# Side-chain preferences at the interface of a nanobody and a four-helix bundle

The target is a bacterial four-helix bundle protein: MTRLDKLRSRYLQDSLPVRLGGLAANLARVASFSKHDGHRDAVSATLQESKWFIEWIAADMGRSDSAELVRLQVRLALWQLQASKKWNDDQWRSEIAVQSEQWSQRLLKMSGLVGTVSE

The starting binder is a nanobody (VHH): EVQLVESGGGLVQPGGSLTLSCAASGFTDPYSDDAWYRQAPGKKRELVAGIMYNGYTYYDDSVKGRFTISRDNAKNSVYLQMNSLRAEDTAVYYCARAHYYYGGVPYEVWGQGTLVTVSS

The two are predicted to dock like this:
Amino acid sequence: MTRLDKLRSRYLQDSLPVRLGGLAANLARVASFSKHDGHRDAVSATLQESKWFIEWIAADMGRSDSAELVRLQVRLALWQLQASKKWNDDQWRSEIAVQSEQWSQRLLKMSGLVGTVSE
Amino acid sequence: EVQLVESGGGLVQPGGSLTLSCAASGFTDPYSDDAWYRQAPGKKRELVAGIMYNGYTYYDDSVKGRFTISRDNAKNSVYLQMNSLRAEDTAVYYCARAHYYYGGVPYEVWGQGTLVTVSS
């Protein structure tokens, strides 16, 4: 069983709110790591994991929420592509940090776990 | 509350090896991200290596292939194996732990540091 298969199996064992909470935590990681210039590889890995999480939960969501997750997945793919070229641009990293934190909060609201995250 | 204590620093010759340990006390956090940083005199603190909650490891380019980060969850400890040491690796090394999610209050904690000196 591949490392990706193990990750998928573990993620799918969690309830949908917890799966959304895990995605939200990853976007909080991206926001925090993007504030430091030494965490490029961690951001890239976290973006990739987040894209996989979206693939694995989107079919279980209602139509409106699934559309939101698809829009997020496109955003993550763009950031992942841009990171190889723009990581040393402080303005670009600041935009990632702000936007990723905003998405983290929206995902927590979607999950129903509001009030259990770092507010 | 989590406290981190580093050990294993010391004086070593160029080309030598050291293993740094970071023992965490308090509760075990299976969702924490851990990292080693270093600070040389007159320089900013810089990332050395990290290990994420899911086991993914990442390294500063200057140490790739020479340093290895690992974690033993049963001992609540994080390690940095440093091989092929160079004079420019001389610094105070700090471990740090952060938590972002799963119903708890987010936190970030740092150890007090351990000195590594690489000198002939």

All structures and binding effects described here are computed, not measured. Residues are numbered sequentially along each chain, without an antibody numbering scheme.

The site spans two target helices and their connecting loop. On the first helix, target Arg29 forms a salt bridge with Asp33 of the binder's CDR1, while three CDR3 tyrosines lie along the surface from target Val18 to Ser32. CDR2 meets Ala42, Ala45 and Glu49 of the second helix, and the nanobody framework touches Gly38 and His39 in the target loop. Each design is built from and compared with the reference, the best design so far.

## CDR1 and the surroundings of target Arg29

Asp33Glu, in CDR1, is predicted to impair binding severely. The aspartate rests against target Arg29 and pairs with its positive charge, whereas the glutamate design cannot be placed reliably on the target. Since the charge is conserved, the likely difficulty is reach: an extra methylene may carry the carboxylate past its partner.

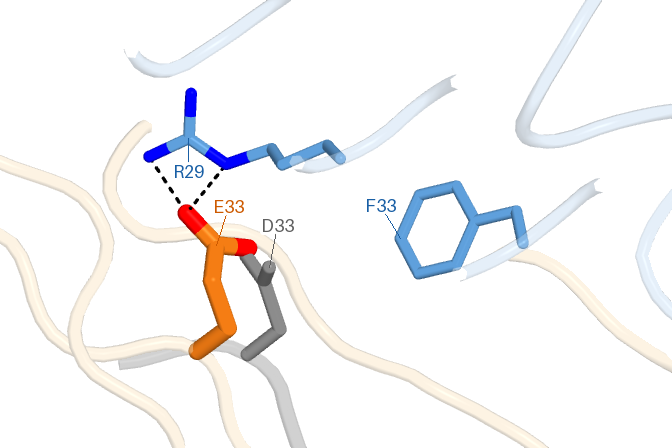
Asp33Glu, with the old side chain in gray, the new one in orange, and target Arg29 and Phe33 in blue. Only one of the repeated predictions is pictured each time, with dashes for its possible hydrogen bonds; some don't hold up in repeat predictions, and the text doesn't count them.

With Tyr31Phe + Tyr100Phe, in CDR1 and CDR3, predicted binding is improved. Binder Tyr31 only grazes target Arg29, while Phe31 makes a backbone hydrogen bond to it. Binder Phe100 gives up the tyrosine's hydrogen bond to target Ser32, keeps its packing on Ala28, Arg29 and Ser32, and adds Phe33. Binder Asp33 and Tyr58 also gain contacts with target Phe33 and Asp41, respectively. Removing the hydroxyls may let the rings settle better, although neither substitution can be credited alone. This design becomes the reference.

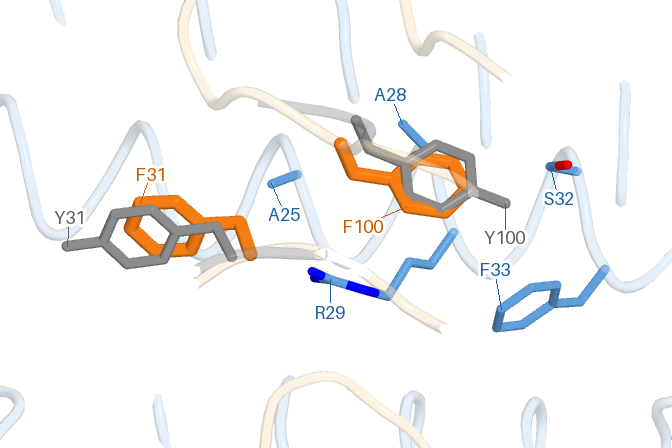
Tyr31Phe + Tyr100Phe beside target Ala25, Ala28, Arg29, Ser32 and Phe33.

## The aromatic contacts of CDR2 and CDR3

Tyr58Asn + Phe100Arg underperforms the reference in silico by a wide margin. In CDR2, Tyr58 hydrogen-bonds to target His39 and lies against Asp41 and Ala42, while binder Phe100 covers the patch around target Arg29. Without these rings, no dependable binding mode emerges. Lost packing and a positive charge beside Arg29 are both plausible causes.

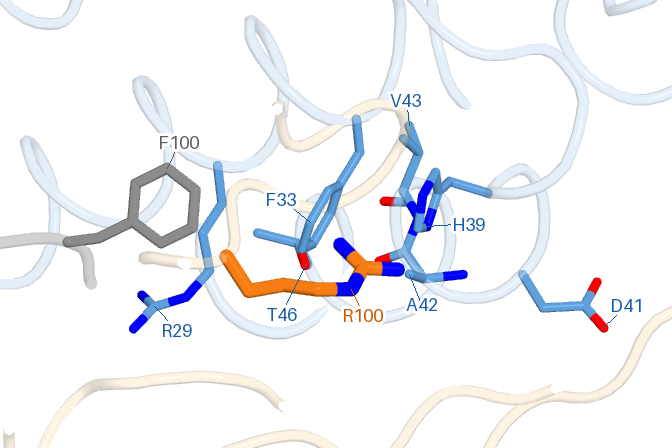
Phe100Arg, with the variant laid onto the earlier design's pose, and target residues including Arg29, Phe33 and His39.

The modelled interface deteriorates sharply with Asp33Gln + Tyr53His. In the reference, Asp33 pairs with target Arg29, and Tyr53 of CDR2 leans on the same arginine while hydrogen-bonding to target Glu49. The variant docks differently, with Gln33 skimming target Val18, Gly21 and Gly22, and His53 against Ala24, Ala25 and Leu108. A neutral amide and a shorter ring together seem unable to hold the binder at Arg29.

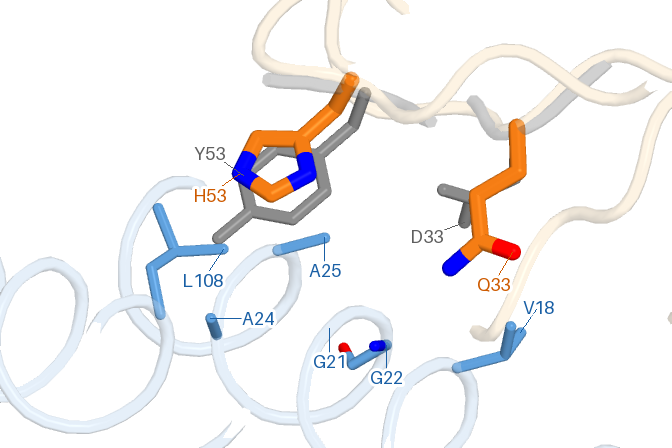
Asp33Gln + Tyr53His, with the old binder laid onto the new pose, near target Val18, Gly21, Ala25 and Leu108.

Met52Leu + Tyr102Arg, in CDR2 and CDR3, greatly reduces predicted binding. Binder Met52 sits on target Ala42, and Tyr102 covers target Val18, Gly21 and Leu113. The variant adopts another orientation, in which Leu52 just brushes target Arg29 and Arg102 has no consistent partner. Either substitution could be responsible.

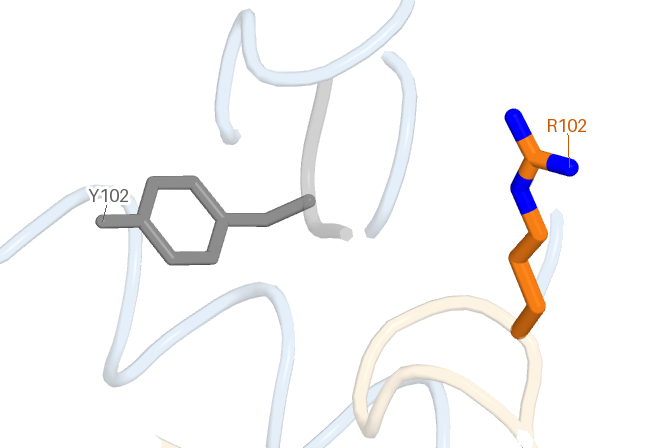
Tyr102Arg, with the old binder laid onto the new pose and no target residue close enough to be drawn.

Tyr102Arg alone is predicted to impair binding strongly. Of the tyrosine's nonpolar patch, the arginine retains only a glancing contact with target Val18. The binder shifts, separating its Asp33 from target Phe33 and its Leu47 from target Gly38, and breaking the hydrogen bond from its Tyr37 to target His39. In this background, the ring at position 102 appears to steady the whole interface.

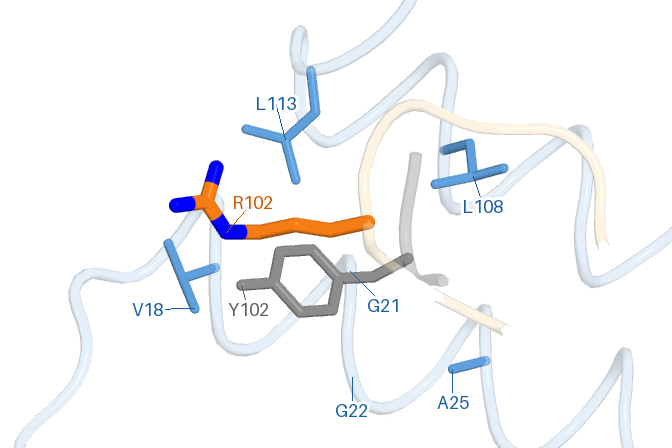
Tyr102Arg with target Val18, Gly21, Gly22, Ala25, Leu108 and Leu113.

Tyr56Val, in CDR2, falls far below the reference in silico. The tyrosine lies over target Ala45, and with valine the binder's position becomes uncertain. An alanine projects little from its helix, so a short, branched side chain may be unable to reach and cover it.

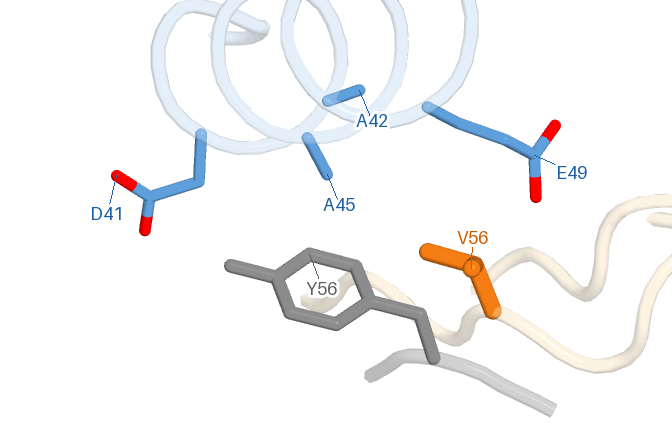
Tyr56Val with target Asp41, Ala42, Ala45 and Glu49.

## Around target Phe33 and Ala42

Ala98Tyr + Tyr102Arg, both in CDR3, outperforms the reference in silico. Binder Ala98 has no lasting contact, whereas Tyr98 reaches target Phe33. Arg102 exchanges the nonpolar patch for a salt bridge with target Asp14. Binder Tyr56 and Tyr101 gain packing on target Asp41 and Leu108, respectively, while Phe31 loses its backbone hydrogen bond to target Arg29. Because Tyr102Arg alone is strongly unfavorable, the gain points to Tyr98, whose aromatic contact may anchor the binder well enough to accommodate the arginine. Both substitutions pass into the new reference.

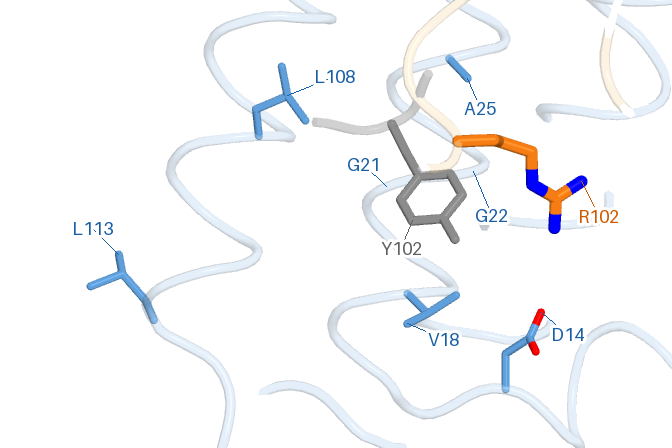
Tyr102Arg with target residues including Asp14, Val18, Gly21 and Leu113.

Met52Leu, now made alone, improves the modelled interface and is carried forward. Leucine rests on target Ala42 just as methionine does. Binder Tyr56 loses its contact with target Asp41, and Arg102 its salt bridge with target Asp14, so the contacts do not explain the gain. The less flexible leucine may fill the same space at a lower entropic cost.

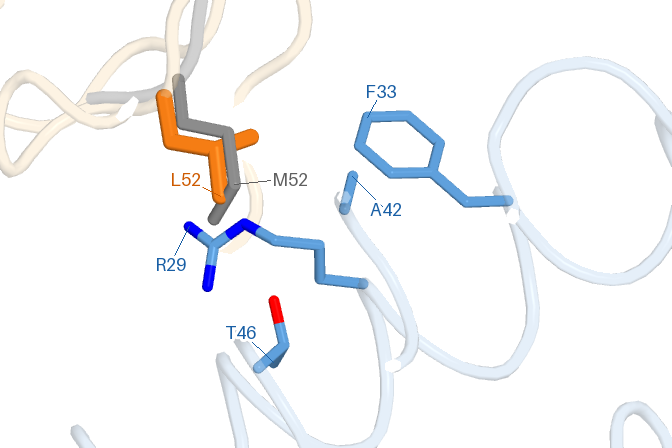
Met52Leu among target Arg29, Phe33, Ala42 and Thr46.

Predicted binding is reduced by Phe100Tyr + Tyr101Arg. Binder Phe100 now spans target Ala25, Ala28, Arg29, Ser32 and Phe33, and the tyrosine lets go of Ala25 and Phe33. Arg101 loses the light touch of Tyr101 on target Gly21 and Ala25. Binder Phe31 regains its backbone bond to target Arg29, and Leu52 meets target Phe33, without making up the difference. The narrower CDR3 footprint is a likely cause, to which both substitutions may contribute.

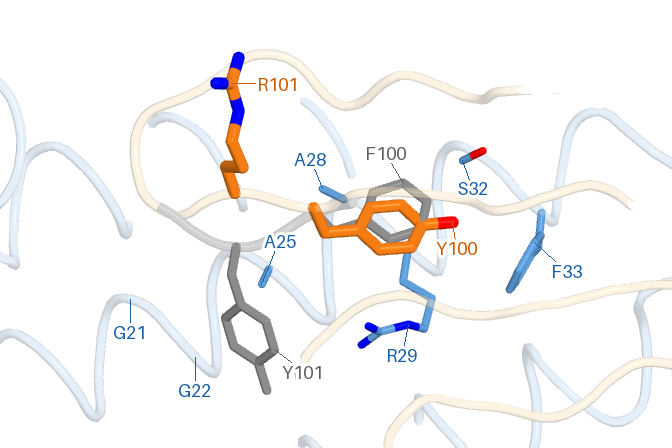
Phe100Tyr + Tyr101Arg with target residues including Gly21, Ala25, Arg29 and Phe33.

Leu52Phe causes a large deterioration of the modelled interface. Leucine fits against target Ala42, but the phenylalanine design finds no convincing placement. As both methionine and leucine are accommodated, this space probably suits an aliphatic chain and is too tight for a rigid ring.

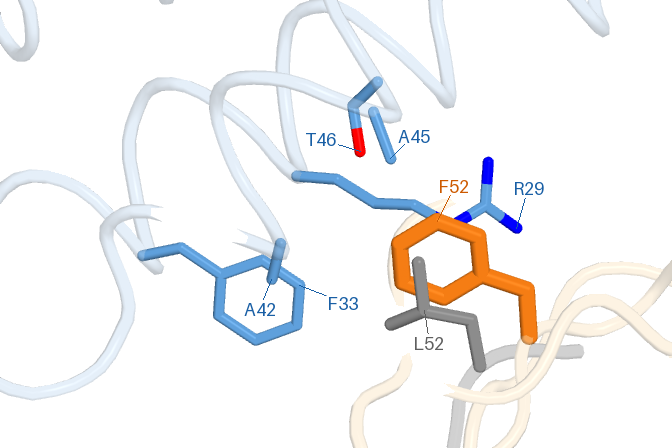
Leu52Phe among target Arg29, Phe33, Ala42, Ala45 and Thr46.

## Rings along the two helices

Tyr53Phe underperforms the reference in silico. The ring still lies against target Arg29, which binder Leu52 now also touches, but the hydrogen bond to target Glu49 disappears with the hydroxyl. This tyrosine seems valuable for linking the helices, packing on one and donating a hydrogen bond to a carboxylate on the other.

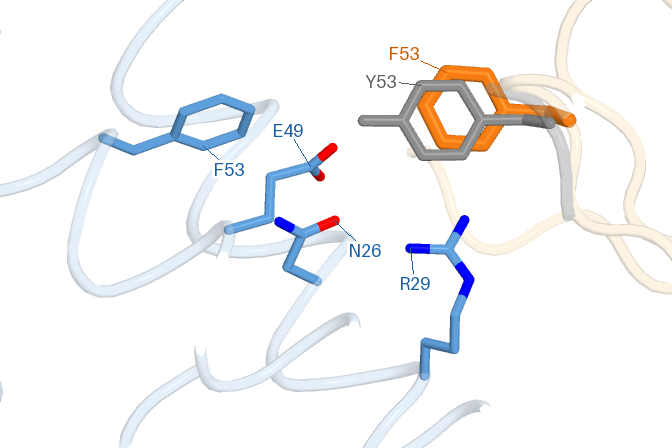
Tyr53Phe with target Asn26, Arg29, Glu49 and Phe53.

Phe100Ile is predicted to impair binding. Isoleucine keeps target Ala25 and Arg29 but misses Ala28, Ser32 and Phe33, although binder Phe31 recovers its backbone bond to Arg29. Hydrophobicity alone is apparently insufficient here, since a flat ring covers a stretch of helix that a compact, branched chain cannot.

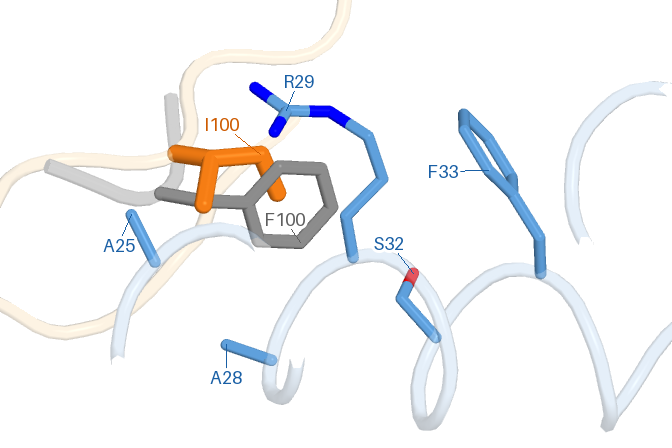
Phe100Ile against target Ala25, Ala28, Arg29, Ser32 and Phe33.

With Tyr56Arg, predicted binding is reduced. Arginine preserves the packing on target Ala45 and gains no salt bridge with nearby Asp41, so the contacts give no clear reason. Its long chain may partly substitute for the ring, which would fit a milder loss than valine causes in the earlier background.

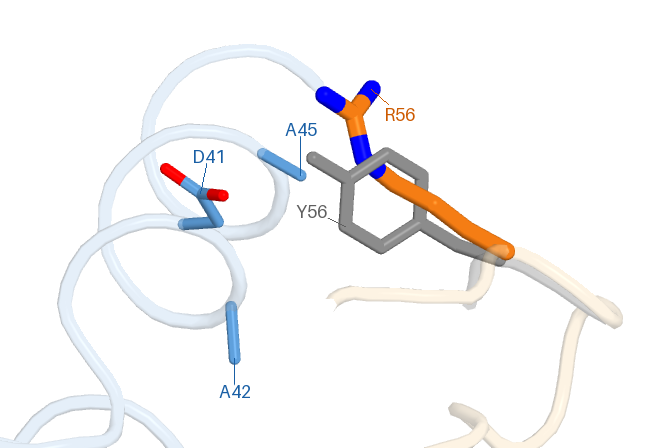
Tyr56Arg beside target Asp41, Ala42 and Ala45.

The modelled interface deteriorates with Tyr98Val. Valine falls short of target Phe33, and binder Phe100 slips off target Ala25. Binder Leu52 picks up a contact with Phe33 but does not compensate. Neither alanine nor valine engages the target from position 98, which suggests that a large side chain is needed to cross the gap.

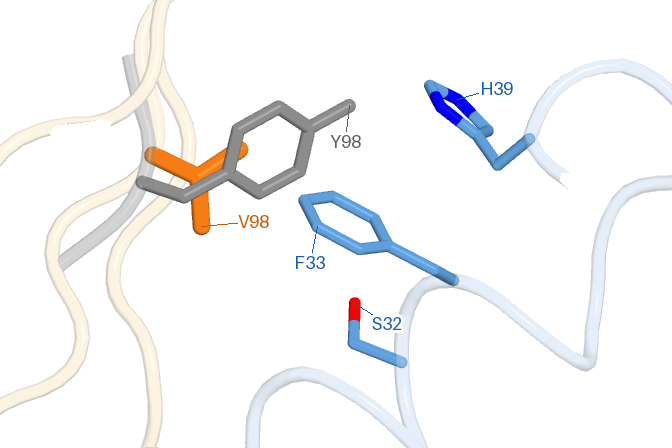
Tyr98Val with target Ser32, Phe33 and His39.

## CDR3 and the edge of the site

Phe100Glu + Gly104Leu underperforms heavily in silico. Glu100 holds none of the phenylalanine's contacts, and Leu104 loses the glycine's faint contact with target Val114. Binder Tyr98 also leaves target Phe33, though Leu52 reaches it and Phe31 regains its backbone bond to target Arg29. A carboxylate is probably costly to bury on this partly nonpolar patch, and replacing glycine may also restrict the loop's shape.

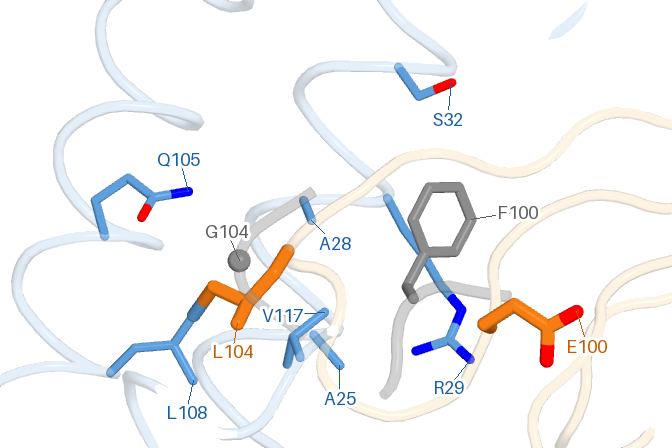
Phe100Glu + Gly104Leu with target residues including Ala28, Arg29, Gln105 and Leu108.

Glu108Arg, near the end of CDR3, sharply reduces predicted binding. The glutamate has no persistent target contact, while the arginine adds a hydrogen bond to target Ser32, so the contacts do not account for the loss. Reversing the charge might disturb the loop or be unfavorable near the target's basic residues.

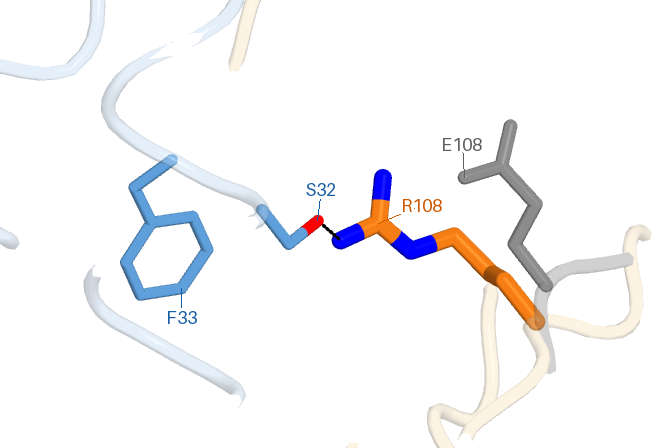
Glu108Arg beside target Ser32 and Phe33.

Phe100Tyr + Val105Leu is predicted to impair binding greatly. Binder Tyr100 again loses target Ala25 and Phe33. Leu105, whose predecessor makes no stable contact, only skims target Glu101 and Gln105. New contacts from binder Phe31, Leu52 and Pro106 to target Arg29, Phe33 and Ser32, respectively, do not offset the change. The added hydroxyl and a rearranged loop may both contribute.

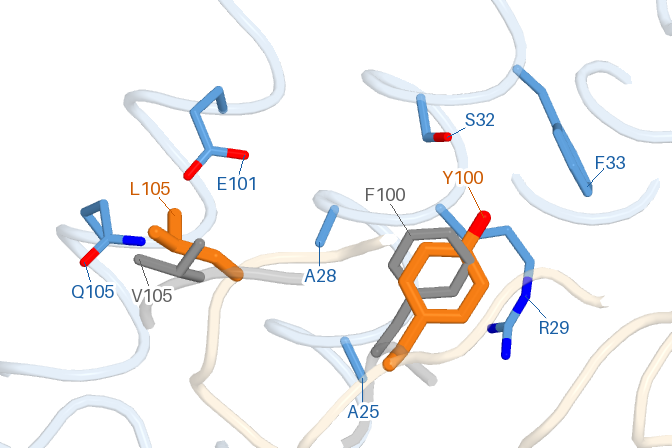
Phe100Tyr + Val105Leu with target residues including Ala25, Ser32, Phe33, Glu101 and Gln105.

## The interface as a whole

The best design carries Tyr31Phe + Met52Leu + Ala98Tyr + Tyr100Phe + Tyr102Arg. It far outperforms the starting nanobody in silico, and its interface is modelled with confidence.

Its sequence is: EVQLVESGGGLVQPGGSLTLSCAASGFTDPFSDDAWYRQAPGKKRELVAGILYNGYTYYDDSVKGRFTISRDNAKNSVYLQMNSLRAEDTAVYYCARYHFYRGGVPYEVWGQGTLVTVSS

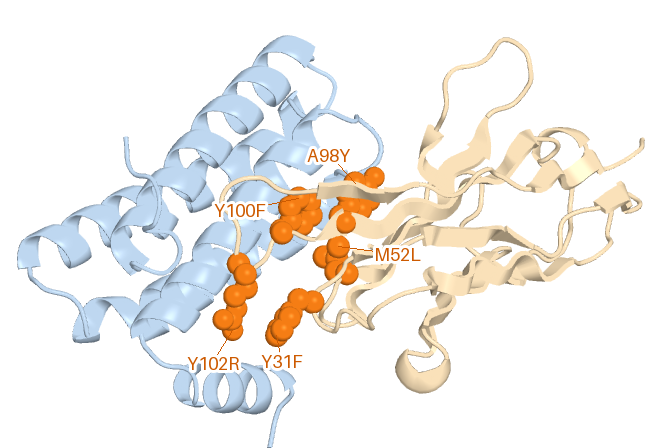
The whole final complex, with the target in pale blue, the binder in pale orange and the side chains that differ from the start as orange spheres.

The predictions favor a binder that surrounds target Arg29 and Phe33. This calls for a short acidic side chain, aspartate, at binder position 33, a tyrosine at 98 to reach Phe33, and a phenylalanine at 100 to lie along the helix. The preference for phenylalanine over tyrosine at 100 is consistent, but it always appears alongside another substitution.

On the second helix, the models favor leucine at binder position 52 over target Ala42, tyrosine at 53 with its hydroxyl on Glu49, and a ring at 56 over Ala45. Binder Asn54 adds a hydrogen bond to Glu49, while Tyr37, Leu47 and Tyr58 hold the target loop around His39, although none of these is varied alone.

The predictions argue against lengthening binder Asp33, putting a ring at 52, replacing the rings at 56, 98 or 100 with smaller branched chains, introducing charge at 56 or 100, and reversing the charge of Glu108. Arginine at 102 is tolerated only in designs descended from the one that adds Tyr98, so it is not a general recommendation for this target.